# A nanobody against a helical face of a CRISPR-associated protein

The surface this nanobody covered was a helix and the loop leading into it, on a CRISPR-associated protein from the Bacteroidota/Chlorobiota group. Acidic residues lay at both ends of the patch, with glutamines and hydrophobic side chains between them. All structures and binding effects described here were computed, not measured.

Target: MLLNFSNHPSASWPENQIKIAQQWGVIQDLPFPPIDPTADEQEIDMLAQQYLSQILEINPNAVHVMGELTFSFKLIELLKSHGVTCIASTTSRNTQEMSDGTKVSKFEFVQFRSY

Starting nanobody: QVQLQESGGGLVQAGGSLRLSCAASGRSIRYLNVGWYRQAPGKEREFVATILVIHGPHYADSVKGRFTISRDNAKNTVYLQMNSLKPEDTAVYYCAASTVFIPGRGAADEEKYDYWGQGTQVTVSS

Here is the predicted structure of the unmutated complex.
Amino acid sequence: MLLNFSNHPSASWPENQIKIAQQWGVIQDLPFPPIDPTADEQEIDMLAQQYLSQILEINPNAVHVMGELTFSFKLIELLKSHGVTCIASTTSRNTQEMSDGTKVSKFEFVQFRSY
Amino acid sequence: QVQLQESGGGLVQAGGSLRLSCAASGRSIRYLNVGWYRQAPGKEREFVATILVIHGPHYADSVKGRFTISRDNAKNTVYLQMNSLKPEDTAVYYCAASTVFIPGRGAADEEKYDYWGQGTQVTVSS
């Protein structure tokens, strides 16, 4: 099972991303928590420990982590120290100028990359 | 470290409503599992409700549909809204908090709650 720990639900993923993600099995979503910008480092450490315990209980083959950087980094370090594979999505940005002068950017999934 | 202060208890007629407050200090309630226990005279302390960091609200069967637990992060306060109160709800209500992970199936595990308030009396008259 791949645990999607992000605020981009797997139901919204393009079909090519879903197919590649299924190499880790069934995809399960875990919403990424809001991270209070006023939280101190001890509070972020406590949150990371709580999510570590939840994720270890789920026992996924890999965790897709995308969210607030400082909490994500602490959690990824903990997960990796417990032998859990952590990945992120990569995207390419395609910007096109429309006939009315506006610019539209599209982000397309490219691959999963390990942390 | 974490200090908890309950308020909002009192005397109410059966069928009435009360809202209990648990004001926390020392840590943000965003990162705490916060719950309510109650103890009637001559009985053991029992689980009422908790709001878990990851798994959200959980309720004892005896209060489901009548009680609602919620957070106000700006006031650092957890509320227990108690509706349709019964004489059986008469007890001292304690706020309790935990800094460690609690799975949903373990929501009522009293041993995981390390921080406790002093309690507030709720009396429901018939």

At the start, CDR1 lay against the acidic end around target D36, D40 and E43, while CDR3 reached target E57 at the other end. All three CDRs met at target Q50. Numbering is sequential along each chain, not by an antibody scheme. Each round edited the best design so far, the incumbent, and was compared with it.

## The helix from Q50 to E57

Round 1 made N33->D in CDR1, where the asparagine had only grazed target Q50. The edit was predicted to be strongly deleterious. No reliable pose emerged, possibly because an added negative charge suited this acidic surface poorly.

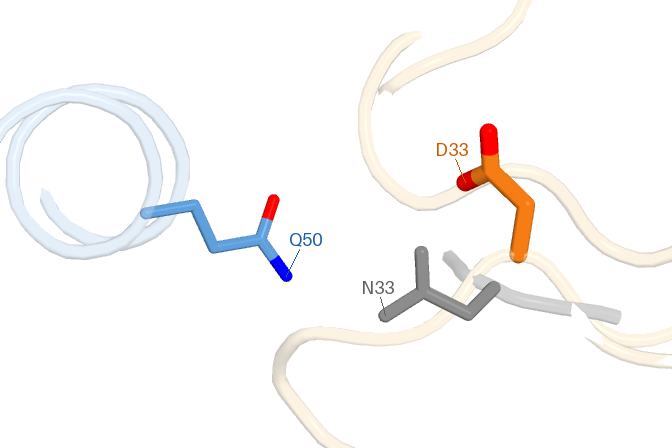
N33->D beside target Q50, with the old side chain gray, the new one orange and target residues blue. Throughout, dashed lines are the polar contacts of just the one model drawn; the text goes by what most predictions agree on, which may be fewer bonds.

In round 2, R105->K replaced a CDR3 arginine that formed a salt bridge with target E57. The prediction was sharply deleterious, and the binder could not be placed with confidence. Lysine kept the positive charge, so charge alone did not explain the result.

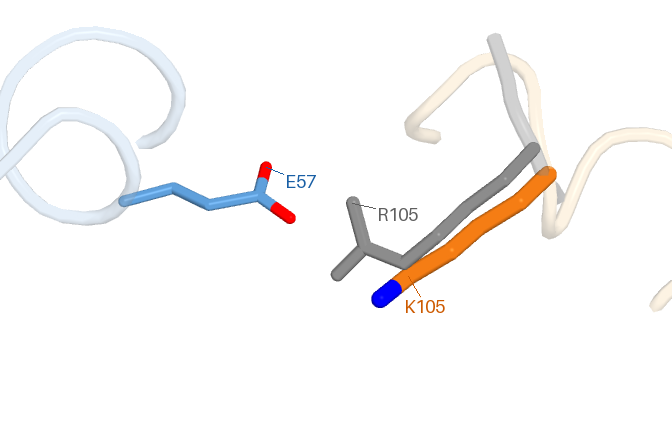
R105->K, shown with target E57.

Round 3 tried N33->Q, lengthening the side chain that brushed target Q50. This too was predicted to be highly deleterious, with no dependable pose. Glutamine kept the amide, which suggested that its extra length was the difficulty.

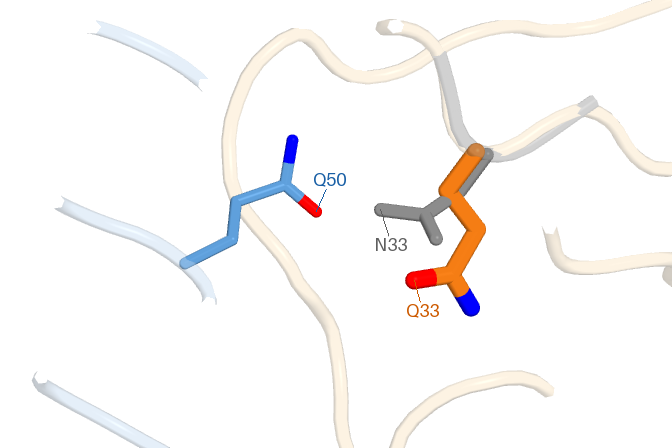
N33->Q near target Q50, with the variant laid onto the earlier pose.

Round 4 moved to CDR2 with V53->Y, at a valine resting against target Q50. A large deleterious effect was predicted, and the binding mode became uncertain. An aromatic ring may have been too bulky so close to the helix.

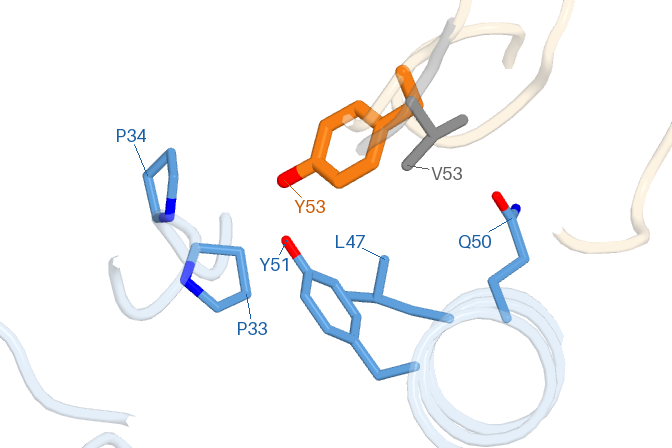
V53->Y among target P33, P34, L47, Q50 and Y51.

## The acidic loop and the middle of the helix

Round 5 tested R30->S in CDR1, where the arginine lay against target D36 and formed a salt bridge with it. The edit was predicted to be roughly neutral, and the incumbent stayed. However, the nanobody adopted a different pose, with S30 just reaching target V26, so the tie did not show that arginine was dispensable in the original pose.

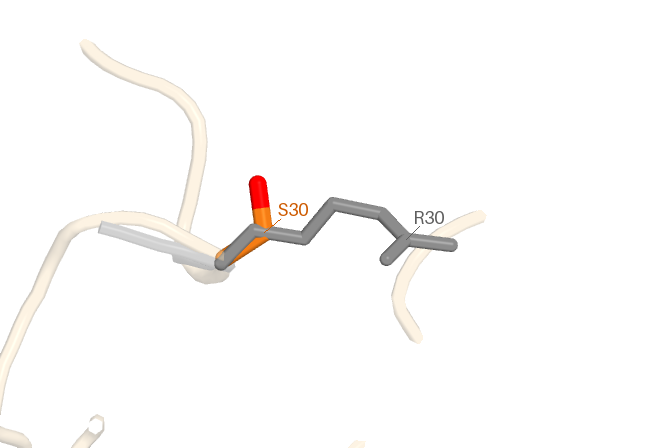
R30->S, with the old binder laid onto the new pose and no target residue near enough to draw.

In round 6, I54->V shortened a CDR2 residue nestled against target Q50, Y51 and Q54. It was predicted to be severely deleterious. No convincing complex was found, suggesting that isoleucine's extra carbon helped fill the space among those side chains.

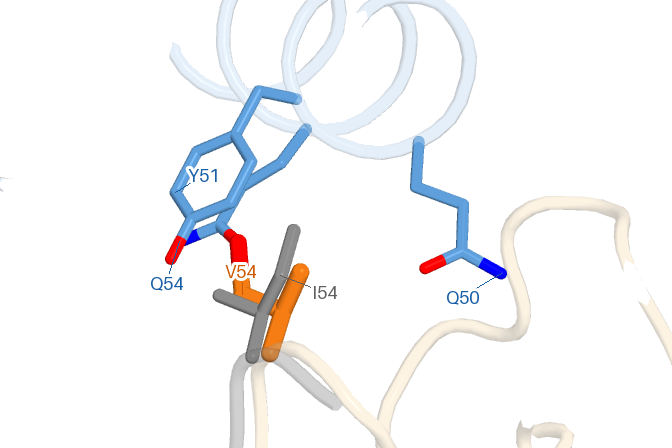
I54->V against target Q50, Y51 and Q54.

Round 7 combined R27->D and R30->G. Binder R27 had formed a salt bridge with target D40, hydrogen-bonded to Q42 and leaned on Q42, E43 and M46, while binder R30 paired with target D36. Together the edits were predicted to be strongly deleterious, leaving no trustworthy pose. Removing two positive charges and adding a negative one probably worked against the acidic patch, though neither edit was isolated.

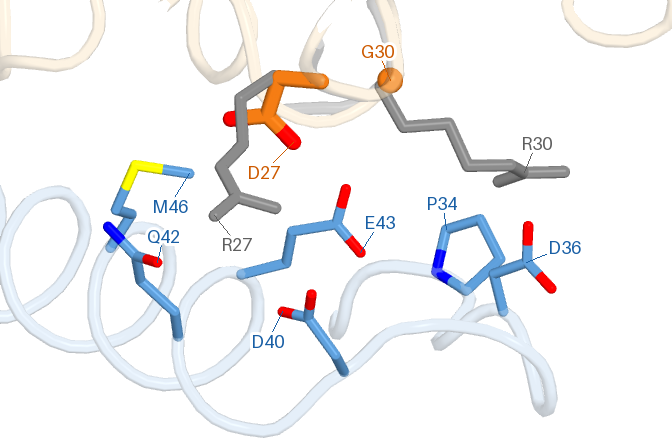
R27->D and R30->G laid onto the earlier pose, with target P34, D36, D40, Q42, E43 and M46.

## CDR3 along the helix

Round 8 made R105->N, replacing the arginine paired with target E57. This was predicted to be beneficial, and the variant became the incumbent. N105 had no persistent contact with the target, so the salt bridge appeared unnecessary. A short, neutral residue may have suited the loop better than arginine or lysine, but the contacts did not explain the gain.

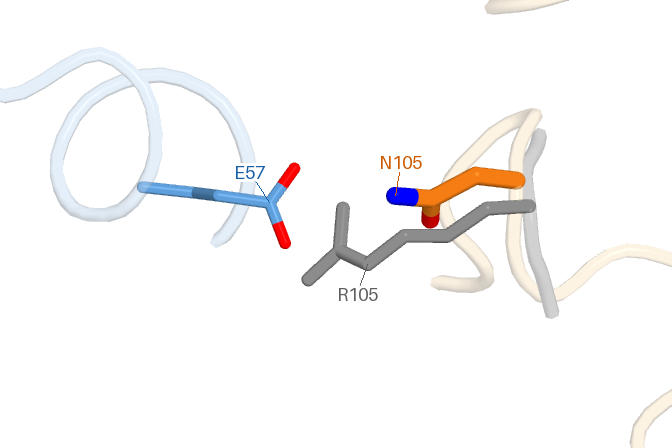
R105->N, shown with target E57.

Round 9 paired F101->Q with P103->Y. The phenylalanine had lain across target Q50, S53 and Q54, and the proline had skimmed target E57. The predicted effect was heavily deleterious, with no settled pose. Either losing the ring at 101 or losing proline's restraint on the loop could have been responsible.

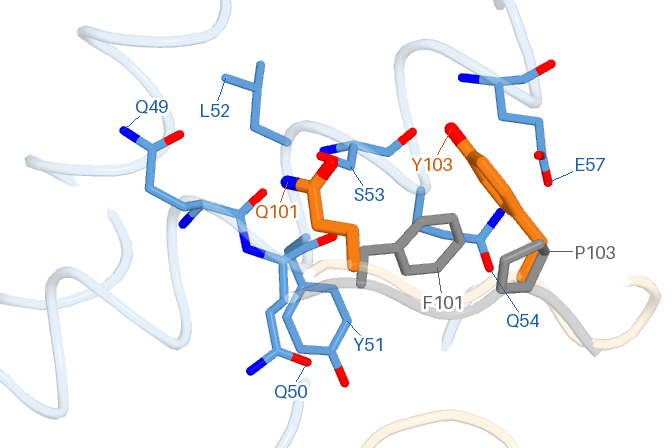
F101->Q and P103->Y laid onto the earlier pose, with target Q49 through Q54 and E57.

In round 10, V100->S changed a residue in marginal contact with target Q50. The edit was predicted to be beneficial and was carried forward with N105. Serine still only grazed Q50, but binder N33 gained a hydrogen bond to that residue, while binder R27 lost its hydrogen bond to target Q42. The benefit may have been indirect, through a small adjustment of the loops.

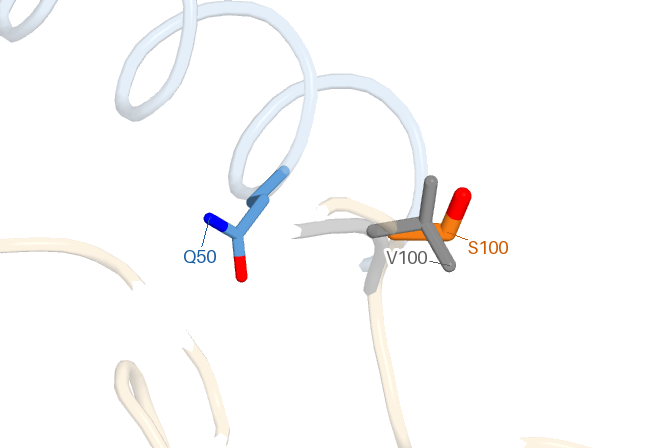
V100->S beside target Q50.

## Around target Q50

Round 11 tried V53->I, adding one carbon to the valine that sat against target Q50. It was predicted to be strongly deleterious, and no reliable placement emerged. Taken with the tyrosine result, this suggested little room for anything larger than valine.

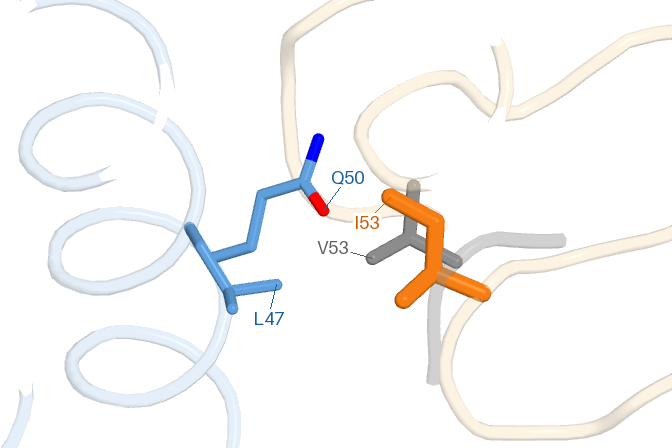
V53->I near target L47 and Q50.

Round 12 made N33->T, at an asparagine now hydrogen-bonded to target Q50. The prediction was again highly deleterious, with the pose unresolved. Aspartate, glutamine and threonine had all fared badly, so the position seemed to need both asparagine's reach and its neutral amide.

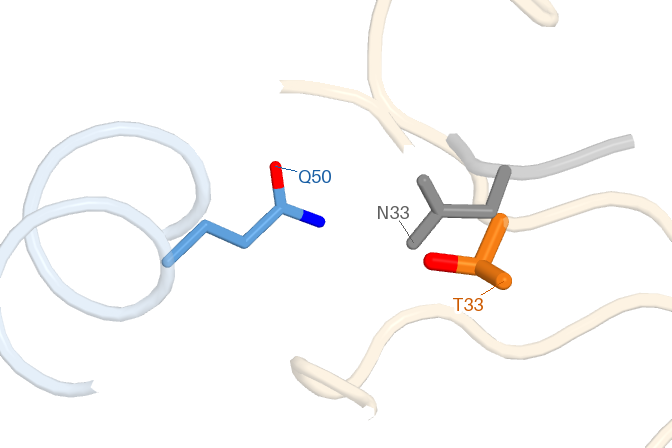
N33->T next to target Q50.

## The two acidic ends of the site

Round 13 combined S28->K in CDR1 with H55->L in CDR2. The serine had hydrogen-bonded to target E43, and the histidine to target Q54. The pair was predicted to be severely deleterious. K28 nevertheless formed a salt bridge with target D36 and hydrogen bonds to target T38, including its backbone. It also rested on target E43 and bonded to it through its own backbone. Meanwhile, L55 only brushed target Q54, and binder N33 lost its bond to target Q50. Losses along the helix may have outweighed the new loop contacts, although the edits could not be judged separately.

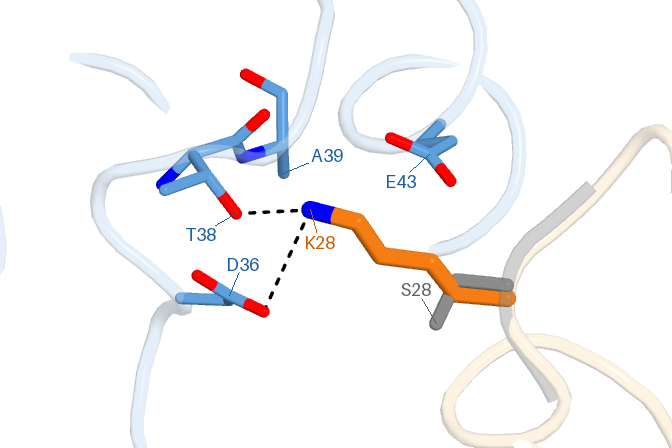
S28->K with target D36, T38, A39 and E43, the old binder laid onto the new pose.

In round 14, S28->D alone replaced the serine bonded to target E43. A large deleterious effect was predicted, with no credible pose. Repulsion between neighboring carboxylates was a plausible cause.

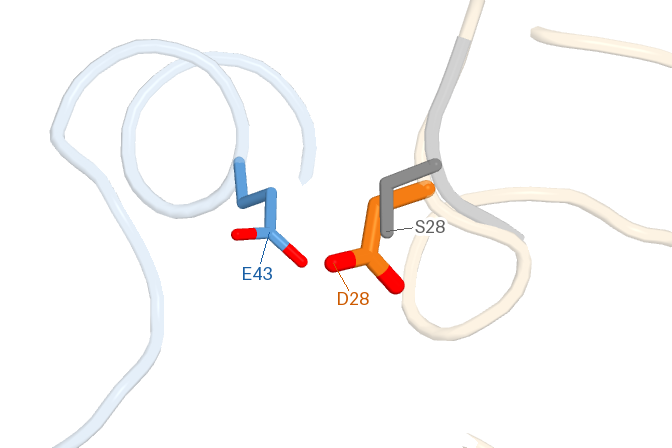
S28->D near target E43, with the variant laid onto the earlier pose.

Round 15 joined L32->A in CDR1 with F101->Y in CDR3. The leucine had lightly touched target M46, and the phenylalanine covered target Q50, S53 and Q54. The combination was predicted to be beneficial, and both edits entered the incumbent. Y101 kept the ring's packing and added a hydrogen bond to target E57, while A32 still only skimmed target M46. Elsewhere, binder R27 stopped packing against M46, and binder H55 lost its bond to target Q54. The new hydroxyl offered a plausible explanation, but the alanine may also have contributed.

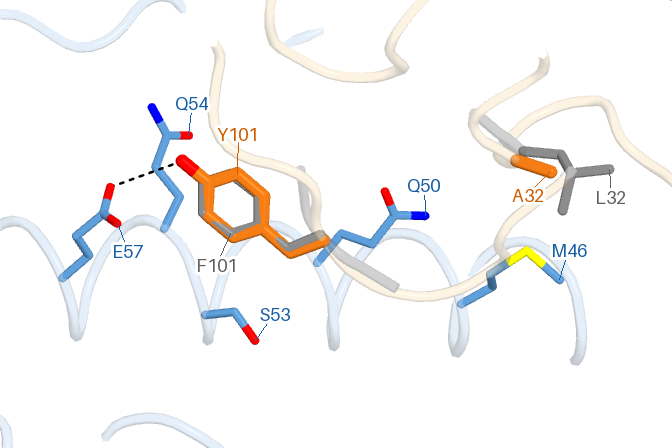
L32->A and F101->Y with target M46, Q50, S53, Q54 and E57.

Round 16 tested R30->H. By then the arginine lay against target D36, A39 and E43, formed salt bridges with both acids and hydrogen-bonded to target T38. The edit was predicted to be deleterious and was not kept. H30 made only a hydrogen bond to target E43, probably because a shorter, mostly uncharged side chain could not span the two acids.

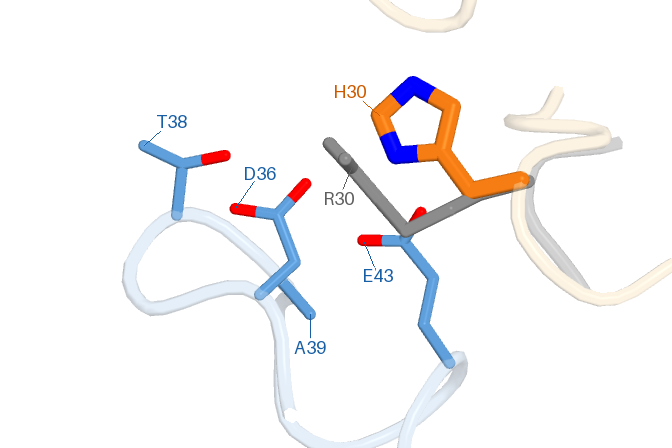
R30->H among target D36, T38, A39 and E43.

## The whole interface

The best design was the incumbent from round 15, carrying L32->A, V100->S, F101->Y and R105->N. Together these edits were predicted to be strongly beneficial relative to the start, and the interface was modelled with confidence.

Final nanobody: QVQLQESGGGLVQAGGSLRLSCAASGRSIRYANVGWYRQAPGKEREFVATILVIHGPHYADSVKGRFTISRDNAKNTVYLQMNSLKPEDTAVYYCAASTSYIPGNGAADEEKYDYWGQGTQVTVSS

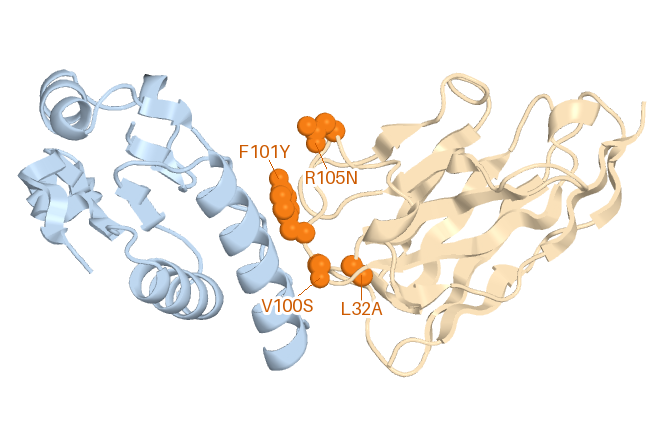
The final complex, with the target pale blue, the binder pale orange and side chains that differ from the start as orange spheres.

The predictions favored a close fit around target Q50. On the binder, that meant asparagine at 33 for a hydrogen bond, valine at 53 and isoleucine at 54 for packing, and an aromatic ring at 101, where tyrosine also reached target E57. Binder Y31 and T99, never varied, bonded to Q50 through their backbones and covered target L47 and M46, respectively.

At the acidic end around target D36 and E43, the favored binder had a small hydrogen-bonding serine at 28 and a long, positive arginine at 30. Small polar residues were preferred at 100 and 105, despite making little or no contact.

The predictions argued against acidic substitutions in CDR1, extra bulk at 53, a shorter side chain at 54 and lysine at 105. Around target Q50, even conservative replacements of binder N33, V53 and I54 were strongly disfavored.